The target is the ATP-cone domain of the transcriptional repressor NrdR from Heliobacterium modesticaldum.

Target sequence: LIVRKKGGSLEAFDRNKLLSGLLKACEKRPIPLDRLEELVTTVERDLRSQYDREVPSREIGEMLMARLRNIDEVAYVRFASVYRQFTDVGR

Starting minibinder: SSEEIEEEIRFYRFLIRVLKRLIRKAEESDPDSEEEIRDLTEILEKFEQRLALLLEEREEEEFQ

This is the structural model for those sequences.
Amino acid sequence: LIVRKKGGSLEAFDRNKLLSGLLKACEKRPIPLDRLEELVTTVERDLRSQYDREVPSREIGEMLMARLRNIDEVAYVRFASVYRQFTDVGR
Amino acid sequence: SSEEIEEEIRFYRFLIRVLKRLIRKAEESDPDSEEEIRDLTEILEKFEQRLALLLEEREEEEFQ
Repeated sequence: LIVRKKGGSLEAFDRNKLLSGLLKACEKRPIPLDRLEELVTTVERDLRSQYDREVPSREIGEMLMARLRNIDEVAYVRFASVYRQFTDVGR
Repeated sequence: SSEEIEEEIRFYRFLIRVLKRLIRKAEESDPDSEEEIRDLTEILEKFEQRLALLLEEREEEEFQ
């Protein structure tokens, strides 16, 4: 699975990069690590089922933000502040 | 493009509303809220700065 960045560059999907971003956003929040690992696994699975080879990085960010918002609103806004490339710019 | 800018403006306006609600809620909670309020306020300032830049960018595109 390949991630297409806003500028058109391509990189391999890296679940550890996603998990690292979530861990930073969830620092000091009462969210167990295994809950965040499940979130990344679910997002990866859903992306692979929806896209054959290539996914816009913006779609990944939107899926993460939507799920995180239902878990913890503070983590959600912190995630948005760090990963603004996941906003709706360029839709 | 102007549609992309408008979507971003709407998104940041929504985030700012969420942040203001969260800060108000934390201010009403007595213990343990001072650090959270400071952290959320810093994020709010960054989002407001981003929104201001987007509004300027929208205005510039209207003159193109």

All structures and binding effects here are computed estimates, and none has been tested experimentally.

## Mutant 1

With E4F, D30P and F47V, predicted binding improved over the starting design. In the binder's second helix, F47 had rested against target A80 and S81, whereas the smaller valine only grazed S81. Meanwhile, the first helix gained packing, with binder F11 against target A80 and binder L15 and V18 against target V77. Removing the ring may have let that helix settle closer. Binder positions 4 (first helix) and 30 (loop) had no steady contact before or after. This mutant became the running best.

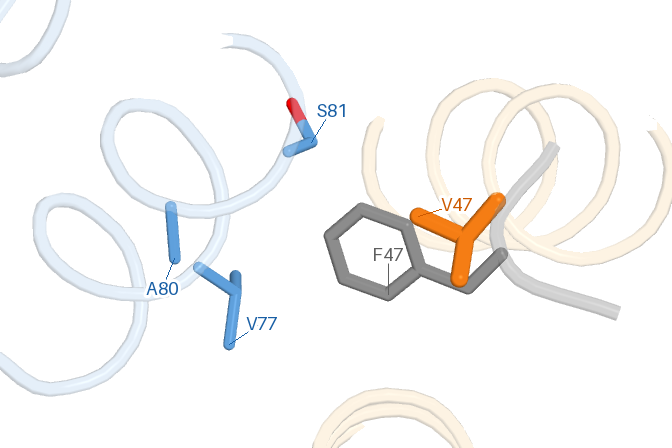
F47V near target V77, A80 and S81, with the old side chain in gray, the new one in orange and target residues in blue. These views use one predicted model apiece and draw its polar contacts as dashes; the description keeps to bonds found in a majority of the models.

## Mutant 2

From what the model said, L15Q, E35R and I43V likely diminished binding severely. No reliable pose emerged, so only the old contacts offered clues. Binder L15 had packed against target V77, A80 and S81, a largely nonpolar patch ill suited to glutamine. On the second helix, binder E35 had formed a salt bridge with target K28, which arginine could repel, and binder I43 had leaned on target R78. The changes were dropped.

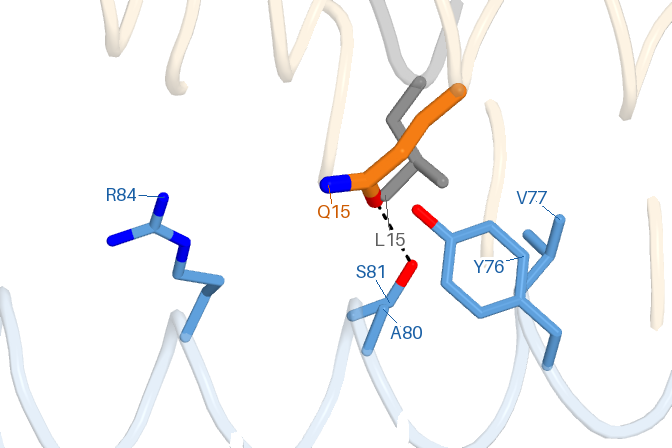
L15Q with target Y76, V77, A80, S81 and R84.

## Mutant 3

Our calculations indicated that F14D, L19T and E57R favored complex formation. Binder position 14, on the first helix, traded ring packing against target R69 for a salt bridge with it. That plausibly helped, even though binder R17 and R21 now sat near the same positive charge. Binder T19 barely reached target V77, which the leucine had packed against, and position 57 stayed clear of the target. All three changes were carried into the new running best.

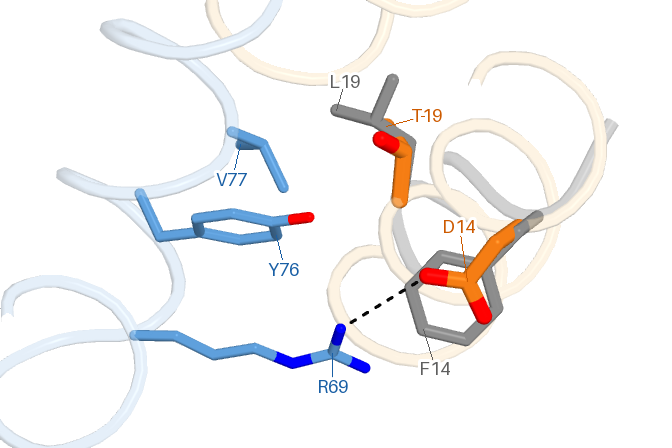
F14D and L19T with target R69, Y76 and V77.

## Mutant 4

Given E8W, F11W and T19I, the binder was predicted to bind far less strongly. Binder E8 had formed salt bridges with target R58 and R84, while tryptophan lay against R84 and D88 instead. Binder W11 kept the phenylalanine's contacts with target M65 and A80 and added R84, and binder I19 restored packing on target V77. The extra packing apparently could not offset the lost charge pairing or the bulk of two tryptophans on the first helix. Nothing was kept.

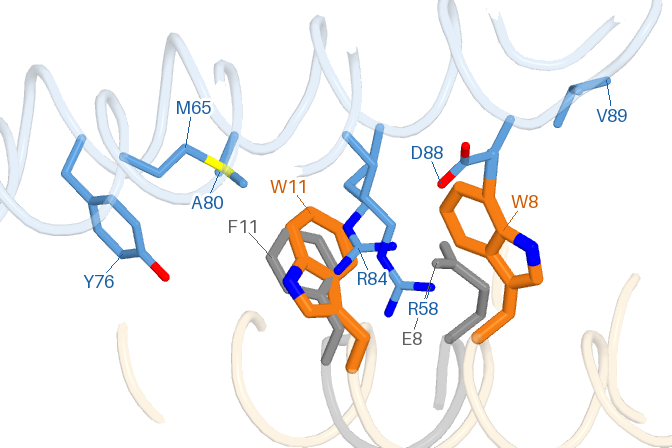
F11W and E8W with target R58, M65, Y76, A80, R84, D88 and V89.

## Mutant 5

Put simply, D14Y, L22V and R57T left the modeled binder sticking about as tightly as before. Binder Y14 replaced the salt bridge to target R69 with a hydrogen bond and packed against R69 and Y76, perhaps an even trade. Binder V22, on the first helix, retained the leucine's contacts with target E73 and V74, and binder K25 gained a salt bridge to E73. Position 57 remained out of contact. The running best stood.

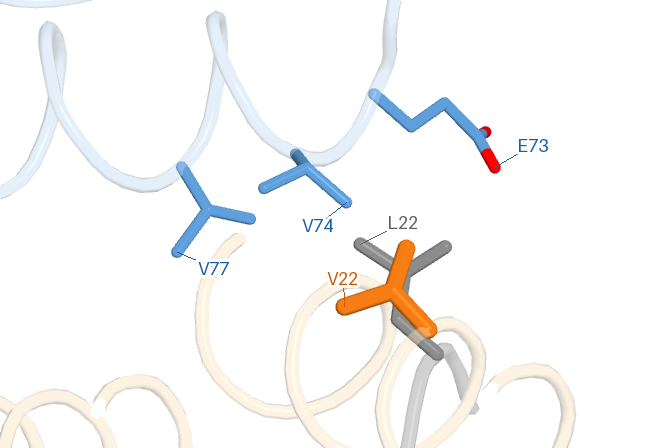
L22V with target E73, V74 and V77.

## Mutant 6

Relative to the running best, the mutant with F4D and V47Y was predicted to bind worse. Binder F4 had brushed target R58, and aspartate made no steady contact. Binder Y47 reached further than valine, packing on target S81 and hydrogen bonding to the backbone of V77 and S81, but binder F11 lost its contact with target A80. That contact had appeared when F47 was shortened, suggesting that a ring here interfered with the first helix. The pair was discarded.

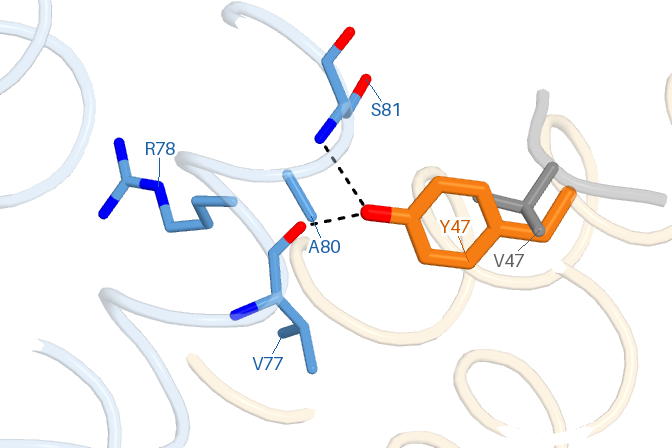
V47Y with target V77, R78, A80 and S81.

## Mutant 7

For F4E, R17K and R21N, predicted binding was essentially unchanged. None of the new residues touched the target steadily. Binder R21 gave up its salt bridge with target E73, but the positive charges of binder R17 and R21 also left the vicinity of target R69, so loss and relief may have canceled. The light touch of binder F4 on target R58 seemed dispensable here. The running best was retained.

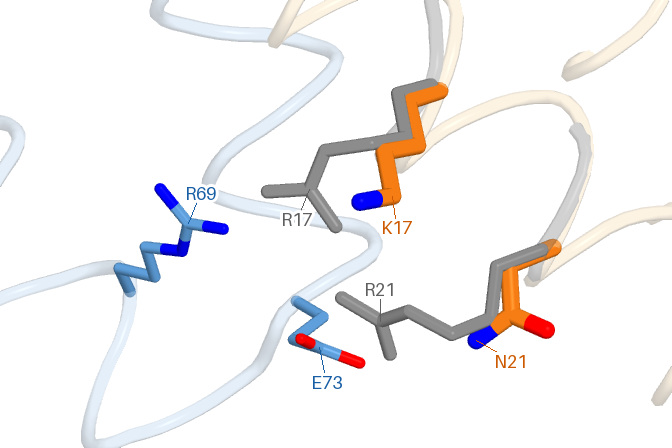
R21N and R17K with target R69 and E73.

## Mutant 8

According to the model, E7R and E45G likely had little effect on binding. On the first helix, binder E7 had formed a salt bridge with target R58, and arginine put a like charge there instead. The contacts did not readily explain this tolerance, although binder E8 remained available to pair with R58. Binder position 45, on the second helix, had no steady contact either way. Neither change was adopted.

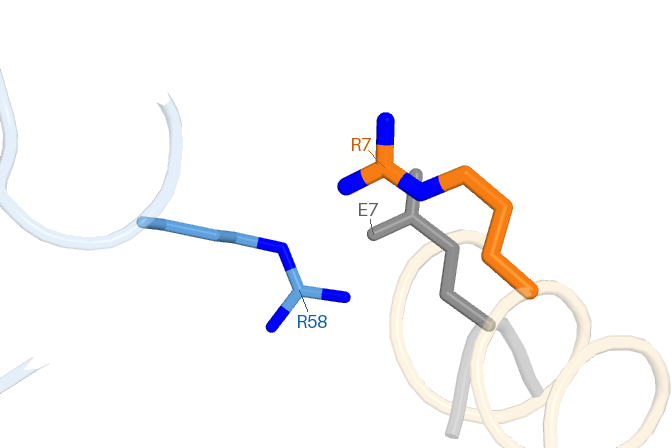
E7R with target R58.

## Mutant 9

Our calculations indicated that R21E, L22M and E35A strongly disfavored complex formation. Binder position 21 lost its salt bridge to target E73, position 35 lost its bridge to target K28, and the unchanged D14 came away from target R69. Binder M22 kept the leucine's packing on target E73 and V74 and added V77. Losing so much charge pairing at once may have outweighed that gain, and the mutant was set aside.

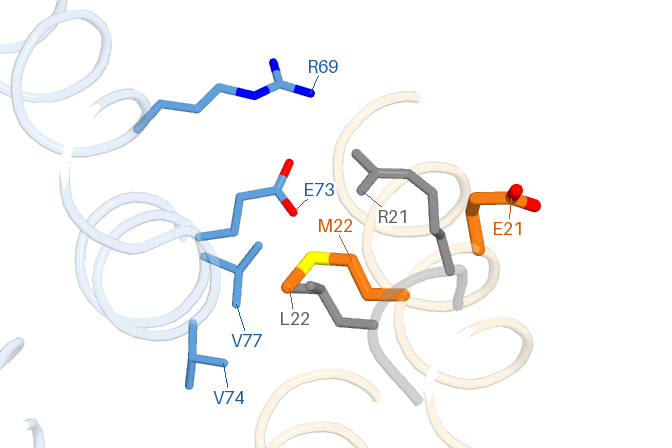
L22M and R21E with target R69, E73, V74 and V77.

## Mutant 10

Carrying E8S and E35M, the binder was expected to bind about as strongly as the running best. Binder S8 gave up the salt bridges to target R58 and R84 and only grazed R84, while binder M35 reduced the bridge with target K28 to a glancing contact. Binder Y12 gained packing on target R84, possibly compensating. Neither acid therefore looked essential, and their loss alone was unlikely to explain mutants 4 and 9. The running best stayed.

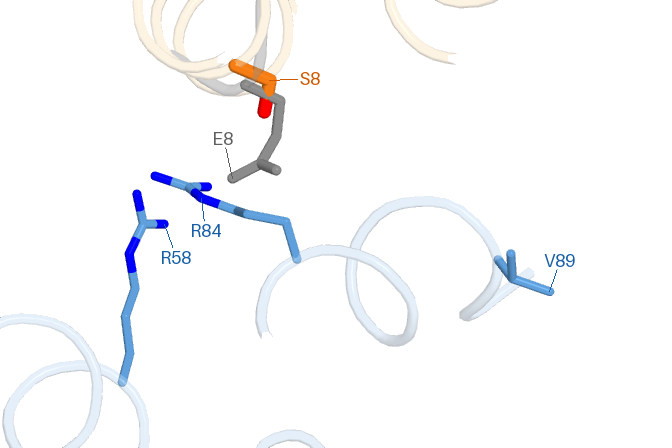
E8S with target R58, R84 and V89.

## Mutant 11

In short, D14W, L22N and R50Y made the modeled binder stick much less tightly. Binder W14 exchanged the salt bridge with target R69 for packing on it and a hydrogen bond to Y76. Binder N22 hydrogen bonded to target E73 but placed a polar amide against V74, where leucine had been. Position 50, on the binder's second helix, lost a faint contact with target R84, and binder F11 slipped off target A80. Since rings had been tolerated at 14, the asparagine was a reasonable, unproven suspect. None was kept.

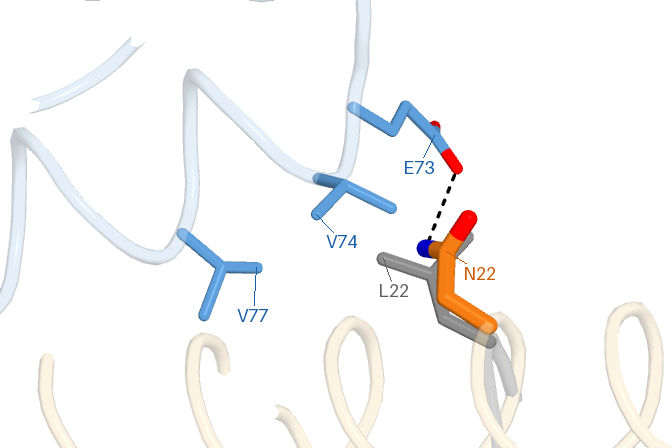
L22N with target E73, V74 and V77.

## Mutant 12

Compared with the running best, the mutant with E7D, V47S and R50F was expected to bind about the same. Binder D7 preserved the salt bridge to target R58, though it sat near the negative E62. Binder S47 lost the valine's slight contact with target S81, and binder F50 packed on target Q85 instead of brushing R84. Position 47 thus seemed to need little direct contact. The running best remained in place.

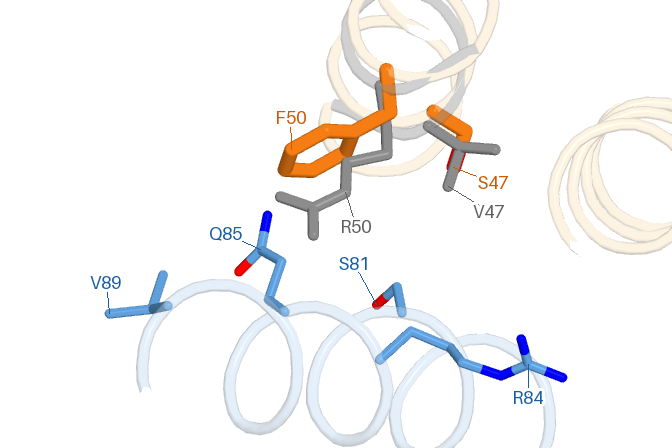
R50F and V47S with target S81, R84, Q85 and V89.

## Mutant 13

With L22F, I43F and R57Q, predicted binding weakened sharply, and the model found no dependable pose. Binder L22 had packed on target E73 and V74, and binder I43 on target V77 and R78, while position 57 had no steady contact. Two rings aimed at the same stretch of target helix may have crowded it, but there were no new contacts to confirm this. The changes were abandoned.

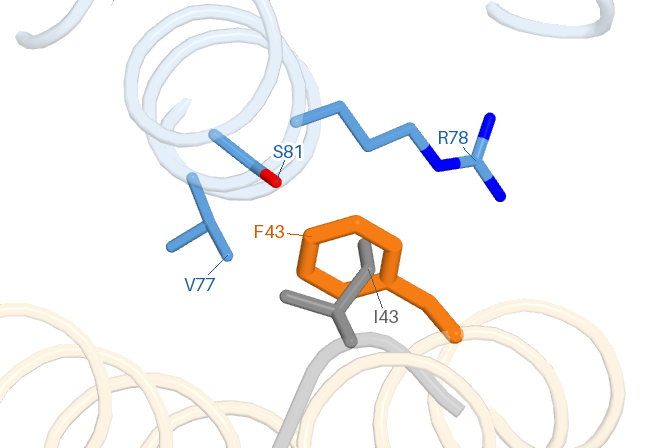
I43F with target V77, R78 and S81.

## Mutant 14

The model suggested that E8D and D39E likely enhanced binding. On the second helix, binder D39 had made no steady contact, whereas glutamate, one methylene longer, packed against target R78 and formed a salt bridge with it. Binder D8 kept the bridge to target R58 but lost R84, and binder F4 now packed on R58. The new R78 pairing was the most obvious explanation, though it was not tested alone. This mutant became the running best.

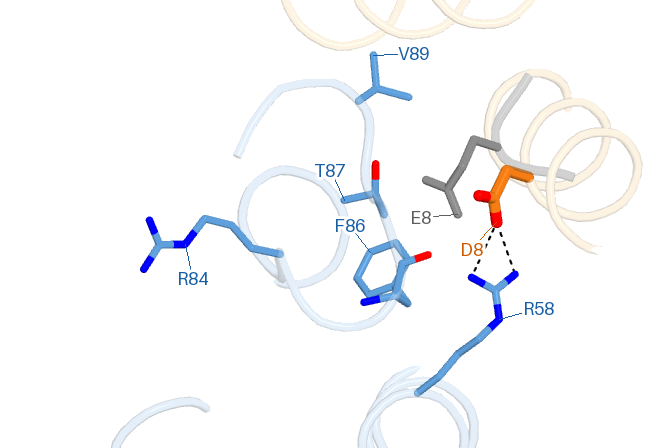
E8D with target R58, R84, F86, T87 and V89.

## Mutant 15

Our calculations indicated that F4D and V47Y, applied to this new background, disfavored complex formation. Binder position 4 lost its packing on target R58. In place of the valine's light touch, binder Y47 packed on target A80 and S81 and hydrogen bonded to the backbone of V77 and S81. Binder L22 gained contact with target V77, but L15, T19 and I43 all lost it. As in mutant 6, the tyrosine seemed to displace its neighbors, although F4D could have shared the blame. Both were dropped.

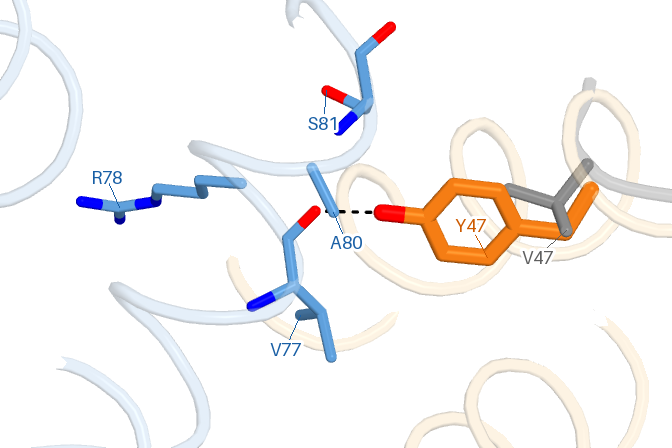
V47Y with target V77, R78, A80 and S81.

## Mutant 16

Once changed by E7N, F11L and R21M, the binder was predicted to bind less strongly. Binder L11 still touched target M65 but no longer reached A80 as phenylalanine had. Binder N7 and M21 turned the salt bridges with target R58 and E73 into marginal contacts, and binder E36 lost its bridge to target R29. Because mutants 7 and 8 had tolerated losing the bridges at 21 and 7, suspicion fell mainly on F11L. The running best held.

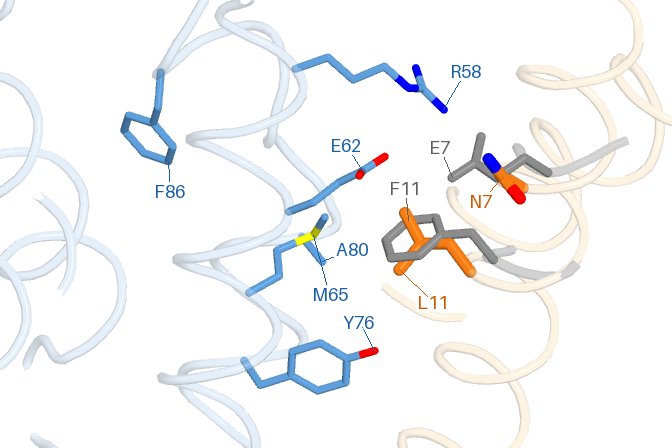
F11L and E7N with target R58, E62, M65, Y76, A80 and F86.

## Mutant 17

Put plainly, F4D and L15V made the modeled binder stick less tightly. Binder D4 replaced the ring's packing on target R58 with a backbone hydrogen bond and touched target K6. Binder V15 kept target V77 and A80 but fell short of Y76, suggesting that leucine's length mattered. Binder T19 also lost target V77, and binder E36 lost target R29. With F4D present, the valine's share was uncertain. Neither was carried forward.

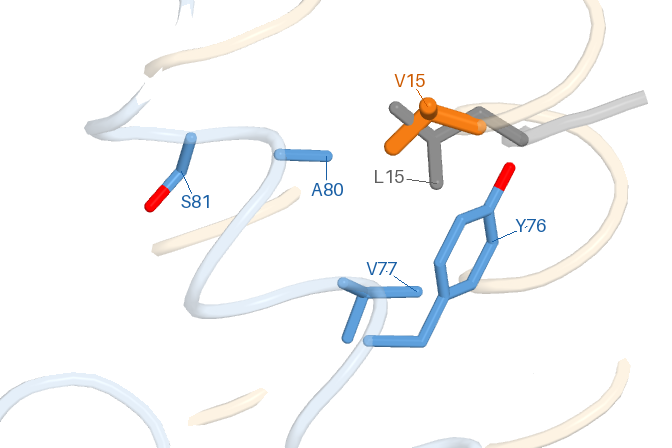
L15V with target Y76, V77, A80 and S81.

## Mutant 18

Relative to the running best, the mutant with E7D, F11I and R57G was predicted to bind worse. Binder I11 lay against target E62, abandoning the phenylalanine's contacts with M65 and A80. Binder D7 barely reached target R58, its former salt bridge partner, and G57 lost a faint contact with target D88. The binder's E36 again parted from target R29. E7D had been tolerated in mutant 12, which pointed toward the lost ring. These changes were discarded.

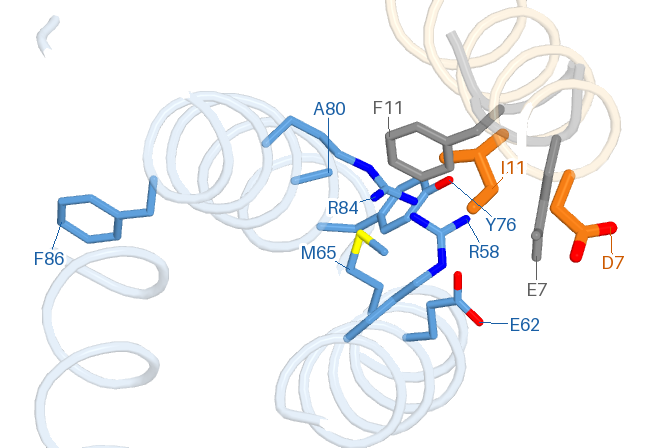
F11I and E7D with target R58, E62, M65, Y76, A80, R84 and F86.

## The overall best design

Mutant 14 was the best overall, with a confidently modeled interface and far better predicted binding than the start. It carried E4F, E8D, F14D, L19T, D30P, D39E, F47V and E57R.

Final sequence: SSEFIEEDIRFYRDLIRVTKRLIRKAEESPPDSEEEIRELTEILEKVEQRLALLLERREEEEFQ

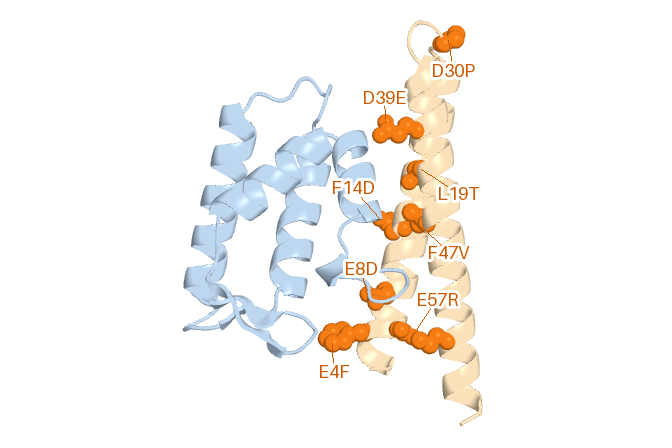
The final complex, with the target in pale blue, the binder in pale orange and side chains that differ from the start as orange spheres.

## What this target wants

The predictions favored a nonpolar core of closely fitted side chains: binder F11 on target M65 and A80, L15 on target Y76, V77 and A80, L22 on target E73 and V74, and I43 on target V77 and R78. Every mutant that altered 11, 15 or 43 was predicted to fare worse, although always with other changes present. Position 22 tolerated valine, and 47 did best with something small, such as valine or serine.

Around that core, the predictions favored acids facing the target's positive residues: binder E7 and D8 at R58, D14 at R69, E35 at K28, E36 at R29 and E39 at R78. Binder R21 supplied the reverse pairing with target E73. Several of these bridges could be given up without a net predicted cost, so the rim appeared more forgiving than the core.

The modeled results argued against polar residues at 15 or 22, smaller substitutes for F11 or L15, aspartate at 4, and added bulk at 8, 11, 22, 43 or 47. New hydrogen bonds or extra packing often failed to pay off when the existing core contacts were disturbed.